The target is a DUF4177 domain-containing protein from bacteria.

Target sequence: MTWEYTQLRFVPKGKSWTGEIEELWLDEKQLISRRHPQHDVTLVGLMNELGQQGWELITYAQPFTGYHGGCYTFKRQIK

Starting binder, a nanobody numbered sequentially along the chain shown: QVQLVESGGGLVQPGRSLRLSCAASGYIIRGSNNAWYRQAPGKQRELVASINGGGSTDYADSVKGRFTISRDNGKNTVYLQMNSLKPEDTAVYYCNVFLGLYWGQGTQVTVSS

Both the structures and the effects described here are computed, with each predicted complex judged at its binding interface; nothing has been measured.

Trial 1 makes two mutations in the starting design, tyrosine 27 to arginine in CDR1 and leucine 99 to glutamine in CDR3. Together they leave the binder much less likely to bind, by the model, and the starting design remains the current lead. Before the change, the binder's Tyr27 hydrogen-bonds to the target's Glu49 and rests against its Gln53, while the binder's Leu99 sits among the target's Ile32, Gln38, Val41 and Leu46. Neither new side chain is placed with confidence. Glutamine's polar end probably suits that largely greasy pocket poorly, but the pair cannot be separated.

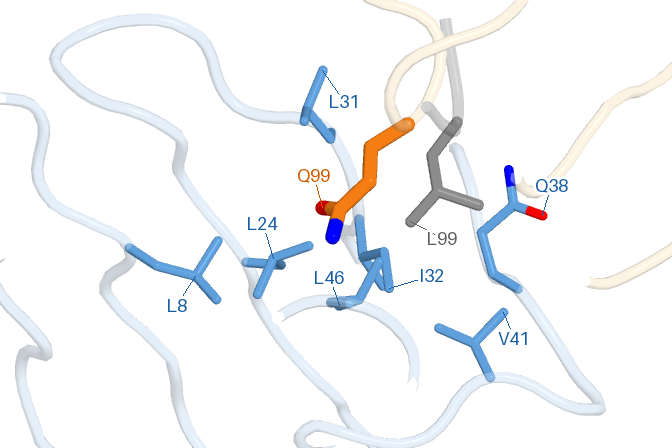
Binder leucine 99 to glutamine near target Ile32, Gln38, Val41 and Leu46, with the old side chain gray, the new one orange, target residues blue, and the variant laid onto the earlier design's pose. Each close-up shows one of several predicted models, with close polar atoms joined by dashes; the text counts only contacts that most of the models share.

Trial 2 combines tyrosine 27 to methionine and glycine 31 to alanine, both in CDR1, with glycine 100 to aspartate in CDR3. Predicted binding is sharply reduced, so the lead does not change. In the lead, the binder's Tyr27 bonds to the target's Glu49, Gly31 makes only slight contact with that same residue, and the backbone of Gly100 bonds to the target's Lys29. The model settles on no reliable position for any of the three replacements. Methionine cannot replace tyrosine's hydrogen bond, which may contribute, though the blame cannot be divided.

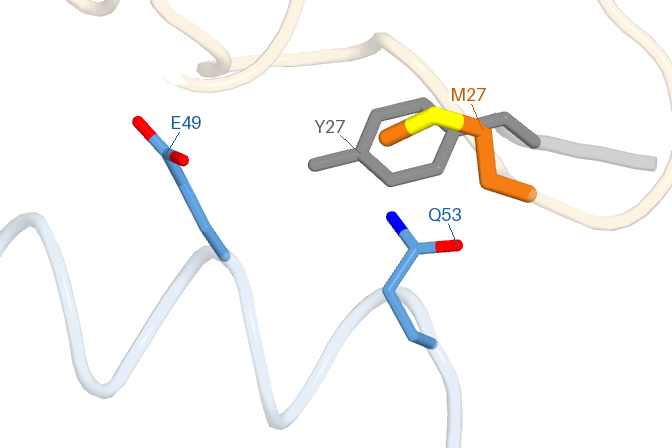
Binder tyrosine 27 to methionine, with target Glu49 and Gln53.

Trial 3 changes one CDR2 residue, aspartate 58 to tryptophan. The mutation is expected to enhance affinity and becomes the current lead. The binder's Asp58 lies close to the target's Asp40, a pairing of two negative charges. Trp58 instead lies against the target's His39. Elsewhere, the binder's Ile28 gains contact with the target's Gln52, and its Leu99 with the target's Leu31. Relief from like-charge repulsion, along with the new aromatic contact, is a likely reason for the gain.

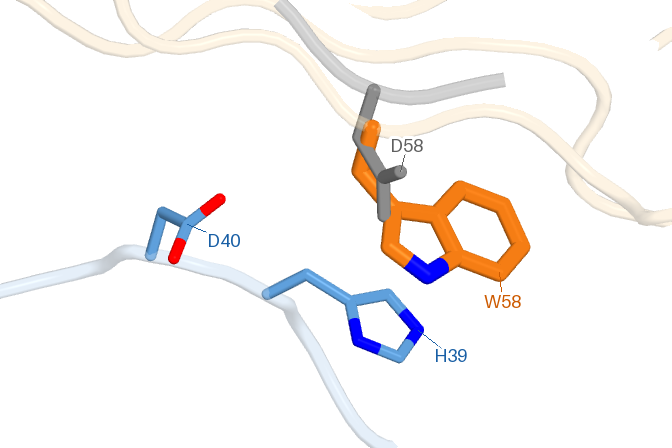
Binder aspartate 58 to tryptophan, with target His39 and Asp40.

Trial 4 tests serine 32 to glycine in CDR1. By the model the binder is more likely to bind, and the glycine is carried forward. Yet the visible change is a loss: the binder's Ser32 rests against the target's Glu49, whereas Gly32 scarcely reaches it. The contacts therefore do not explain the improvement.

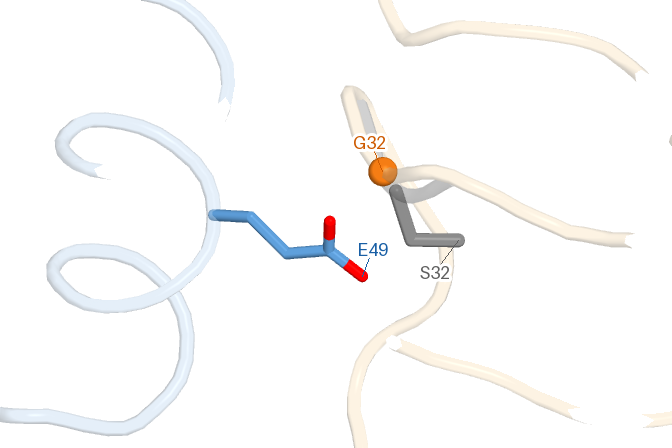
Binder serine 32 to glycine, with target Glu49.

Trial 5 returns to that position with glycine 32 to methionine. Predicted binding falls steeply, and the current lead keeps its glycine. The binder's Gly32 has only marginal contact with the target's Glu49, and the methionine that replaces it has no dependable predicted position. A long, greasy side chain may simply be too large here, beside a charged residue.

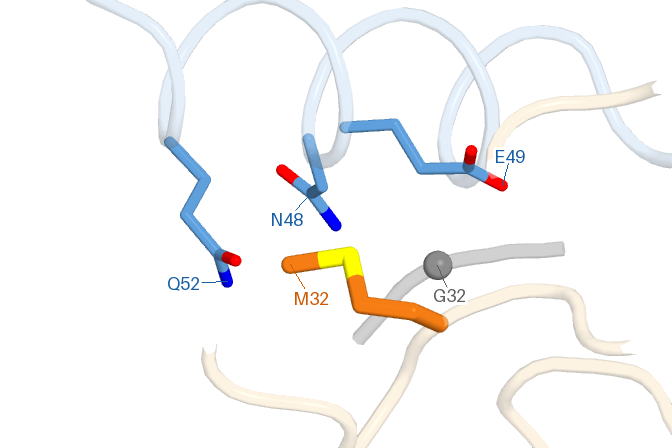
Binder glycine 32 to methionine, with target Asn48, Glu49 and Gln52.

Trial 6 replaces tryptophan 58 with lysine in CDR2. This is expected to reduce affinity severely, and the lead stands. The binder's Trp58 lies on the target's His39; Lys58 moves its contact to the target's Asp40. Although lysine and aspartate carry opposite charges, no salt bridge appears. Other contacts disappear as well: the binder's Ser56 with the target's Asp40, Phe98 with Leu8, and the backbone hydrogen bond from Gly100 to Lys29. Losing the aromatic surface probably costs more than the nearby opposite charge returns.

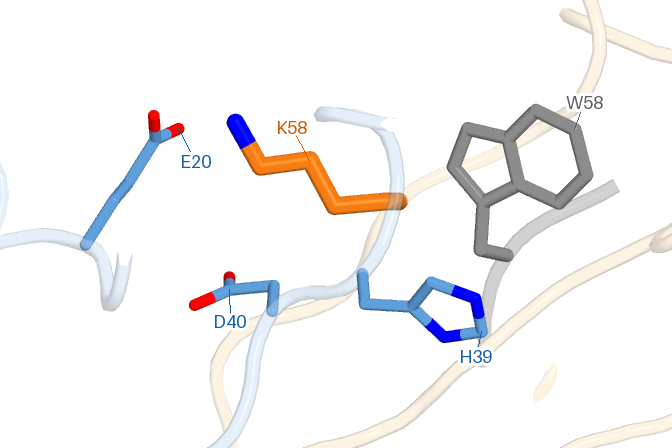
Binder tryptophan 58 to lysine, with target Glu20, His39 and Asp40.

Trial 7 makes the smallest possible side-chain addition in CDR1, glycine 32 to alanine. The variant is less likely to bind, by the model, and is not adopted. Ala32 does gain contact with the target's Glu49, which the binder's Gly32 hardly touches. In exchange, the binder's Tyr27 loses its packing against Glu49, and both Asn52 and Ser56 lose theirs against the target's Asp40. Even one extra methyl group may crowd this position enough to disturb its neighbors.

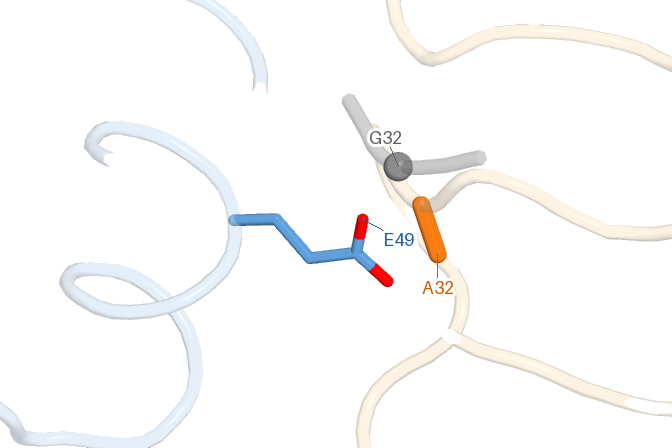
Binder glycine 32 to alanine, with target Glu49.

Trial 8 brings together isoleucine 28 to threonine in CDR1, tryptophan 58 to lysine in CDR2 and leucine 99 to isoleucine in CDR3. Predicted binding is greatly reduced, and the lead is retained. Previously, the binder's Ile28 packs on the target's Gln52 and bonds through its backbone to Gln53, Trp58 covers His39, and Leu99 fills the space around Ile32, Gln38, Val41 and Leu46. None of the new side chains has a trustworthy position. The lysine alone already brings a large loss in Trial 6, so this result says little about threonine or isoleucine.

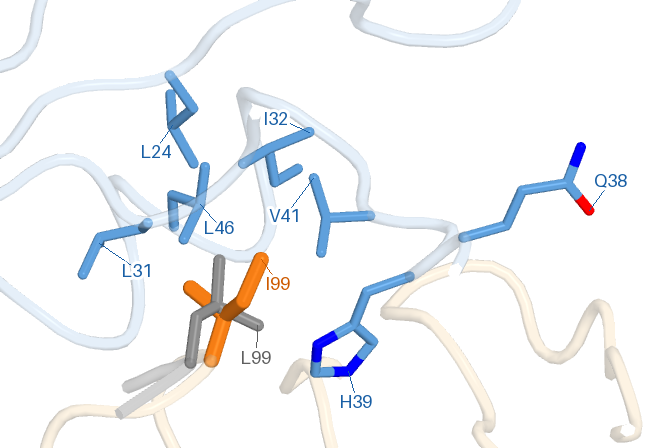
Binder leucine 99 to isoleucine, with target Leu31, Ile32, Gln38, Val41 and Leu46 among the residues drawn.

Trial 9 pairs asparagine 33 to histidine in CDR1 with serine 56 to arginine in CDR2. Predicted binding is improved, and both mutations enter the current lead. The binder's Asn33 bonds to the target's Glu49 through both backbone and side chain; His33 keeps the backbone bond, while its side chain bonds to the backbone of the target's His39. Ser56 has a hydrogen bond to the target's Asp40, which Arg56 replaces with a salt bridge. The binder's Trp58 also gains a hydrogen bond to His39. Arginine's positive charge plausibly suits Asp40, but the two mutations share the credit.

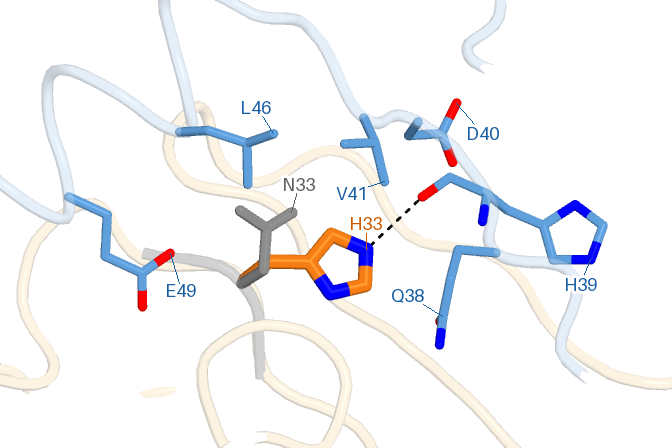
Binder asparagine 33 to histidine, with target His39, Asp40, Val41, Leu46 and Glu49 among the residues drawn.

Trial 10 joins tyrosine 27 to tryptophan in CDR1 with serine 50 to arginine and arginine 56 to tyrosine in CDR2. The combination is more likely to bind, by the model, and becomes the current lead. Trp27 preserves the contacts of the binder's Tyr27 with the target's Glu49 and Gln53. Ser50 hardly meets the target's His39, whereas Arg50 packs on it, bonds to its backbone and forms a salt bridge with Asp40. Tyr56 has no steady target contact, so the salt bridge of Arg56 is gone. The binder's His33 now packs on the target's Val41, Gly45 and Leu46, though it and Trp58 lose their contacts with His39. Arg50 appears to take over the charge pairing with Asp40; how much each mutation contributes remains unknown.

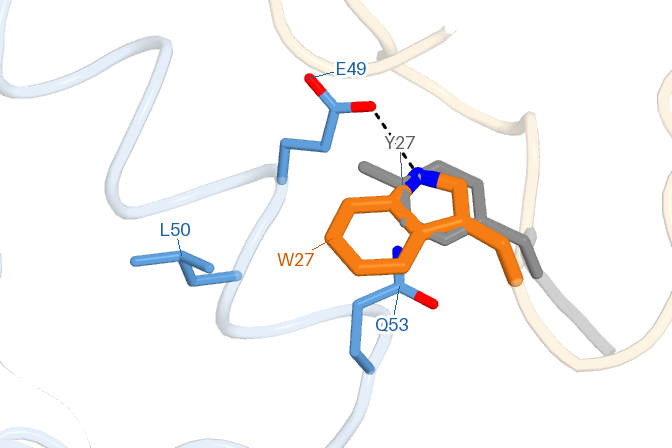
Binder tyrosine 27 to tryptophan, with target Glu49, Leu50 and Gln53.

Trial 11 alters arginine 30 to leucine in CDR1, and phenylalanine 98 to isoleucine and leucine 101 to threonine in CDR3. Affinity is expected to drop heavily, and the lead is unchanged. The binder's Arg30 only grazes the target's Gln52, but Phe98 spans Leu8, Leu26, Leu31, Leu46, Glu49 and Leu50, and Leu101 packs on Leu26 and Lys29. All three replacements lack a confident placement. Reduced greasy contact in CDR3 is a reasonable suspect, without showing which mutation matters most.

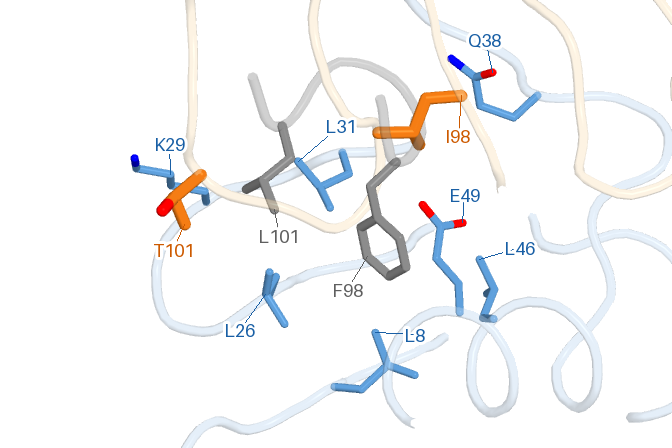
Binder phenylalanine 98 to isoleucine and leucine 101 to threonine, with target Leu8, Leu26, Lys29, Leu31 and Leu46 among the residues drawn.

Trial 12 substitutes isoleucine 28 with histidine in CDR1. Predicted binding is essentially unchanged, and the lead keeps isoleucine. The binder's Ile28 packs on the target's Gln52 and makes a backbone hydrogen bond to Gln53. His28 keeps both interactions and adds packing on Gln53. Because the main bond here comes from the backbone, the side chain's identity may matter less.

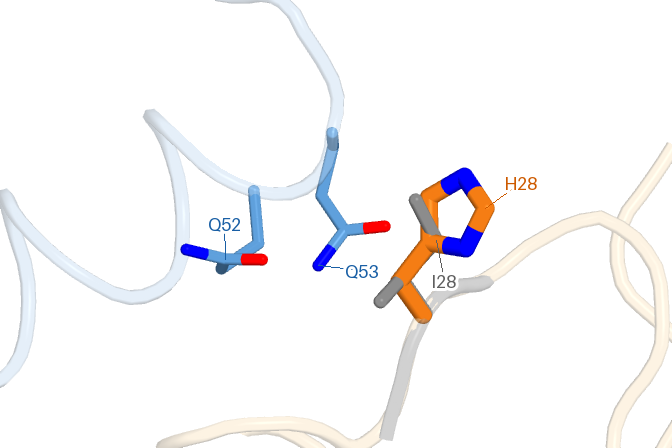
Binder isoleucine 28 to histidine, with target Gln52 and Gln53.

Trial 13 isolates a CDR3 mutation, phenylalanine 98 to valine. The variant is much less likely to bind, by the model, and is set aside. The binder's Phe98 touches six target residues, five of them leucines; Val98 has only faint contact with Leu31 and Glu49. The binder's Leu101 also shifts its packing from the target's Leu26 to Leu31. Valine is probably too small to cover this greasy surface.

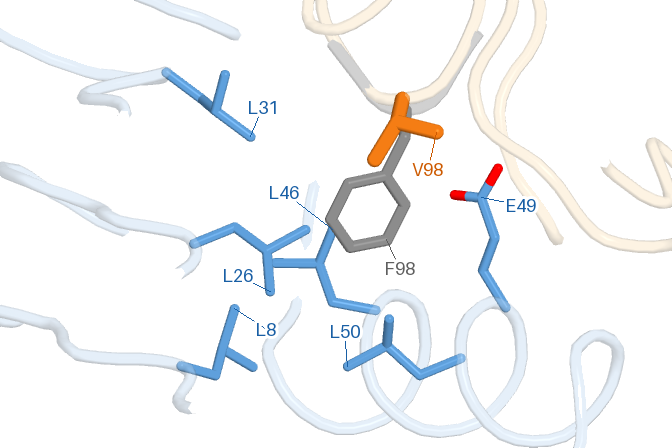
Binder phenylalanine 98 to valine, with target Leu8, Leu26, Leu31, Leu46, Glu49 and Leu50.

Trial 14 enlarges a neighboring CDR3 side chain, leucine 99 to tryptophan. Predicted binding is strongly reduced, and leucine stays in the lead. Trp99 retains all of Leu99's listed contacts, with the target's Ile32, Gln38, Val41 and Leu46. However, the binder's His33 loses its packing on the target's Val41, Gly45 and Leu46. The larger ring system may push His33 out of this shared area.

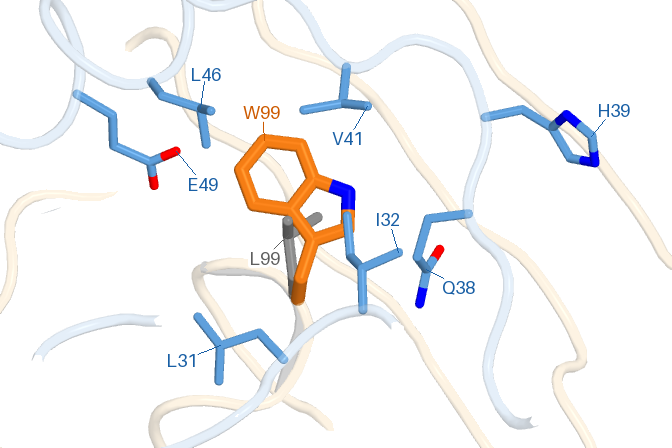
Binder leucine 99 to tryptophan, with target Ile32, Gln38, Val41 and Leu46 among the residues drawn.

Trial 15 groups tryptophan 27 to histidine and glycine 32 to proline in CDR1 with arginine 50 to valine in CDR2. The set is expected to reduce affinity by a wide margin, so the lead persists. It puts at risk the contacts of the binder's Trp27 with the target's Glu49 and Gln53, and those of Arg50 with His39 and Asp40. No replacement is confidently positioned. Valine has no charge with which to pair with Asp40, a probable handicap, but the three effects cannot be untangled.

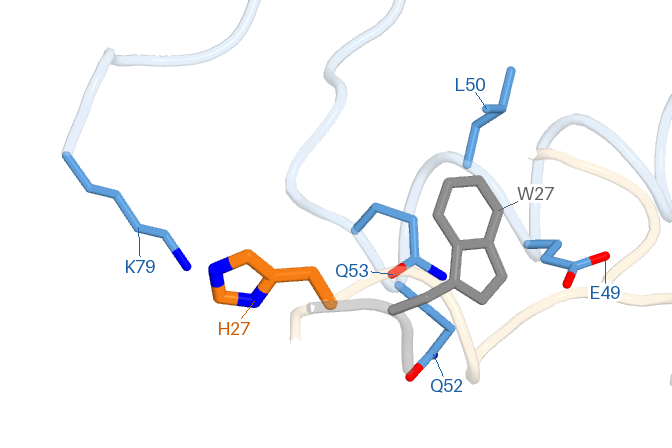
Binder tryptophan 27 to histidine, with target Glu49, Leu50, Gln52 and Gln53 among the residues drawn, and the variant laid onto the earlier design's pose.

Trial 16 exchanges phenylalanine 98 for tryptophan in CDR3. By the model, binding becomes much less likely, and phenylalanine is kept. Trp98 maintains every listed contact of Phe98, adds the target's Leu24, and hydrogen-bonds to the backbone of Leu46. The only listed loss is the packing of the binder's Ile28 on the target's Gln52. These contacts do not account for so large a decline.

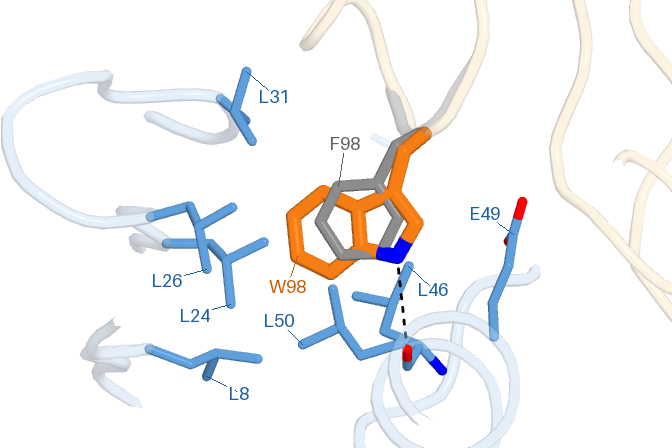
Binder phenylalanine 98 to tryptophan, with target Leu8, Leu24, Leu26, Leu31, Leu46, Glu49 and Leu50.

Trial 17 merges arginine 50 to threonine in CDR2 with phenylalanine 98 to methionine and leucine 99 to valine in CDR3. Predicted binding suffers a large reduction, and the lead remains in place. Thr50 barely reaches the target's His39 and loses the salt bridge to Asp40. Met98 keeps Leu46, Glu49 and Leu50 but gives up Leu8, Leu26 and Leu31, while Val99 no longer touches Leu46. The binder's Trp58 regains packing on His39, which does not offset the rest. Lost charge pairing and thinner greasy contact could both contribute.

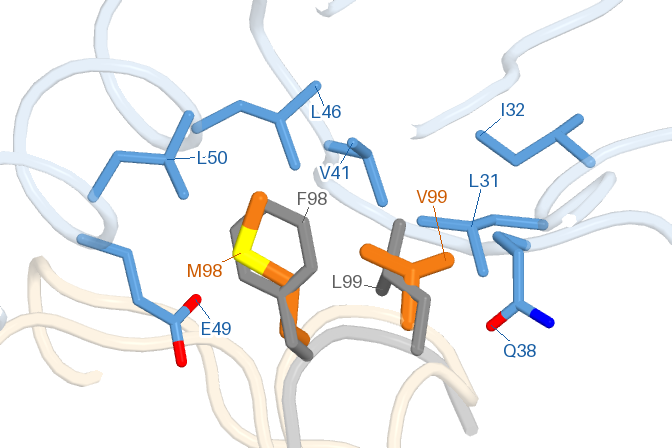
Binder phenylalanine 98 to methionine and leucine 99 to valine, with target Leu31, Ile32, Val41, Leu46 and Leu50 among the residues drawn.

Trial 18 couples histidine 33 to asparagine in CDR1 with phenylalanine 98 to valine in CDR3. The pair is much less likely to bind, by the model, and the lead holds. Asn33 keeps the hydrogen bonds to the target's Glu49 but loses packing on Val41, Gly45 and Leu46. Val98 again has little contact, and the binder's Trp27 separates from Glu49. The valine alone brings a large loss in Trial 13, so the asparagine's share is unclear.

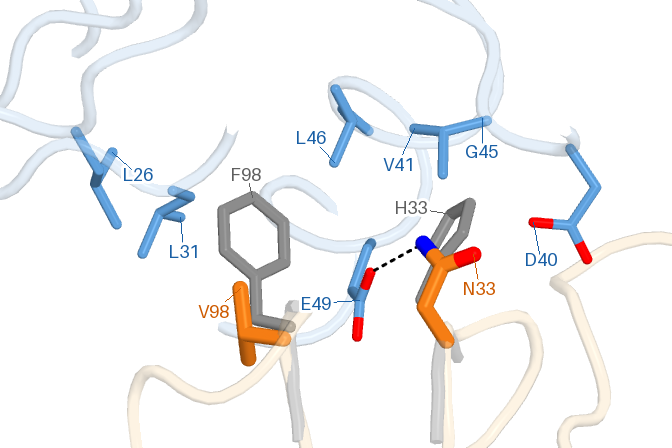
Binder histidine 33 to asparagine and phenylalanine 98 to valine, with target Leu26, Leu31, Val41, Gly45, Leu46 and Glu49 among the residues drawn.

Trial 19 examines histidine 33 to asparagine by itself. Predicted binding is reduced, and histidine stays. Asn33 still bonds to the target's Glu49 through backbone and side chain, but the packing on Val41, Gly45 and Leu46 vanishes, as does the hydrogen bond between the binder's Trp27 and Glu49. Histidine's ring probably offers more surface to this area than asparagine can.

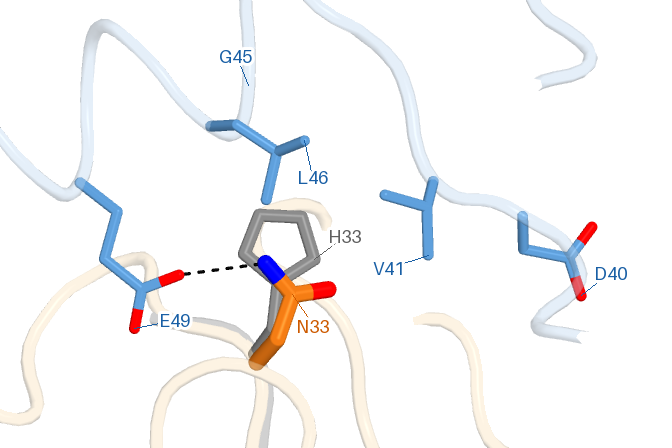
Binder histidine 33 to asparagine, with target Asp40, Val41, Gly45, Leu46 and Glu49.

The best design overall is the lead established in Trial 10, which is predicted to bind far better than the starting design. It carries Trp27, Gly32, His33, Arg50, Tyr56 and Trp58.

Final binder sequence: QVQLVESGGGLVQPGRSLRLSCAASGWIIRGGHNAWYRQAPGKQRELVARINGGGYTWYADSVKGRFTISRDNGKNTVYLQMNSLKPEDTAVYYCNVFLGLYWGQGTQVTVSS

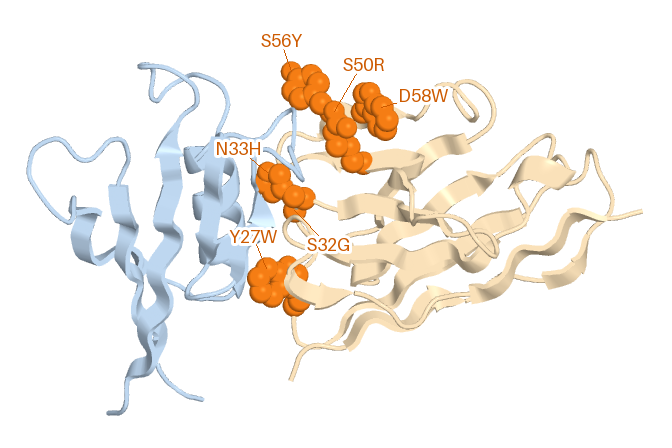
The whole final complex, with the target pale blue, the binder pale orange, and the side chains that differ from the start shown as orange spheres.

For this target, the predictions favor a greasy CDR3 center framed by polar and charged contacts. Binder position 98 needs phenylalanine to cover the target's leucines: valine and tryptophan each fail alone, while isoleucine and methionine fail only in combinations. Position 99 favors leucine. Tryptophan is clearly worse there, whereas the evidence against glutamine, isoleucine and valine is shared with other mutations.

In CDR1, position 33 favors histidine over asparagine, which keeps the bonds to Glu49 but loses the packing. Position 32 is best left as glycine, since serine, alanine and methionine all do worse. Position 28 accepts isoleucine or histidine equally. An aromatic residue able to bond to Glu49 looks suitable at position 27, though tryptophan's advantage over tyrosine is never isolated.

In CDR2, a positive charge facing Asp40 appears useful, with arginine at position 50 in the best design, but its own effect is also untested. Position 58 favors tryptophan over aspartate or lysine, even though its contact with His39 is absent from the final interface. Asn52, never varied, bonds to the backbone of Asp40 and is sensibly kept. The main things to avoid are negative charge near Asp40, added bulk at position 32, and any trimming or enlargement of the side chain at position 98.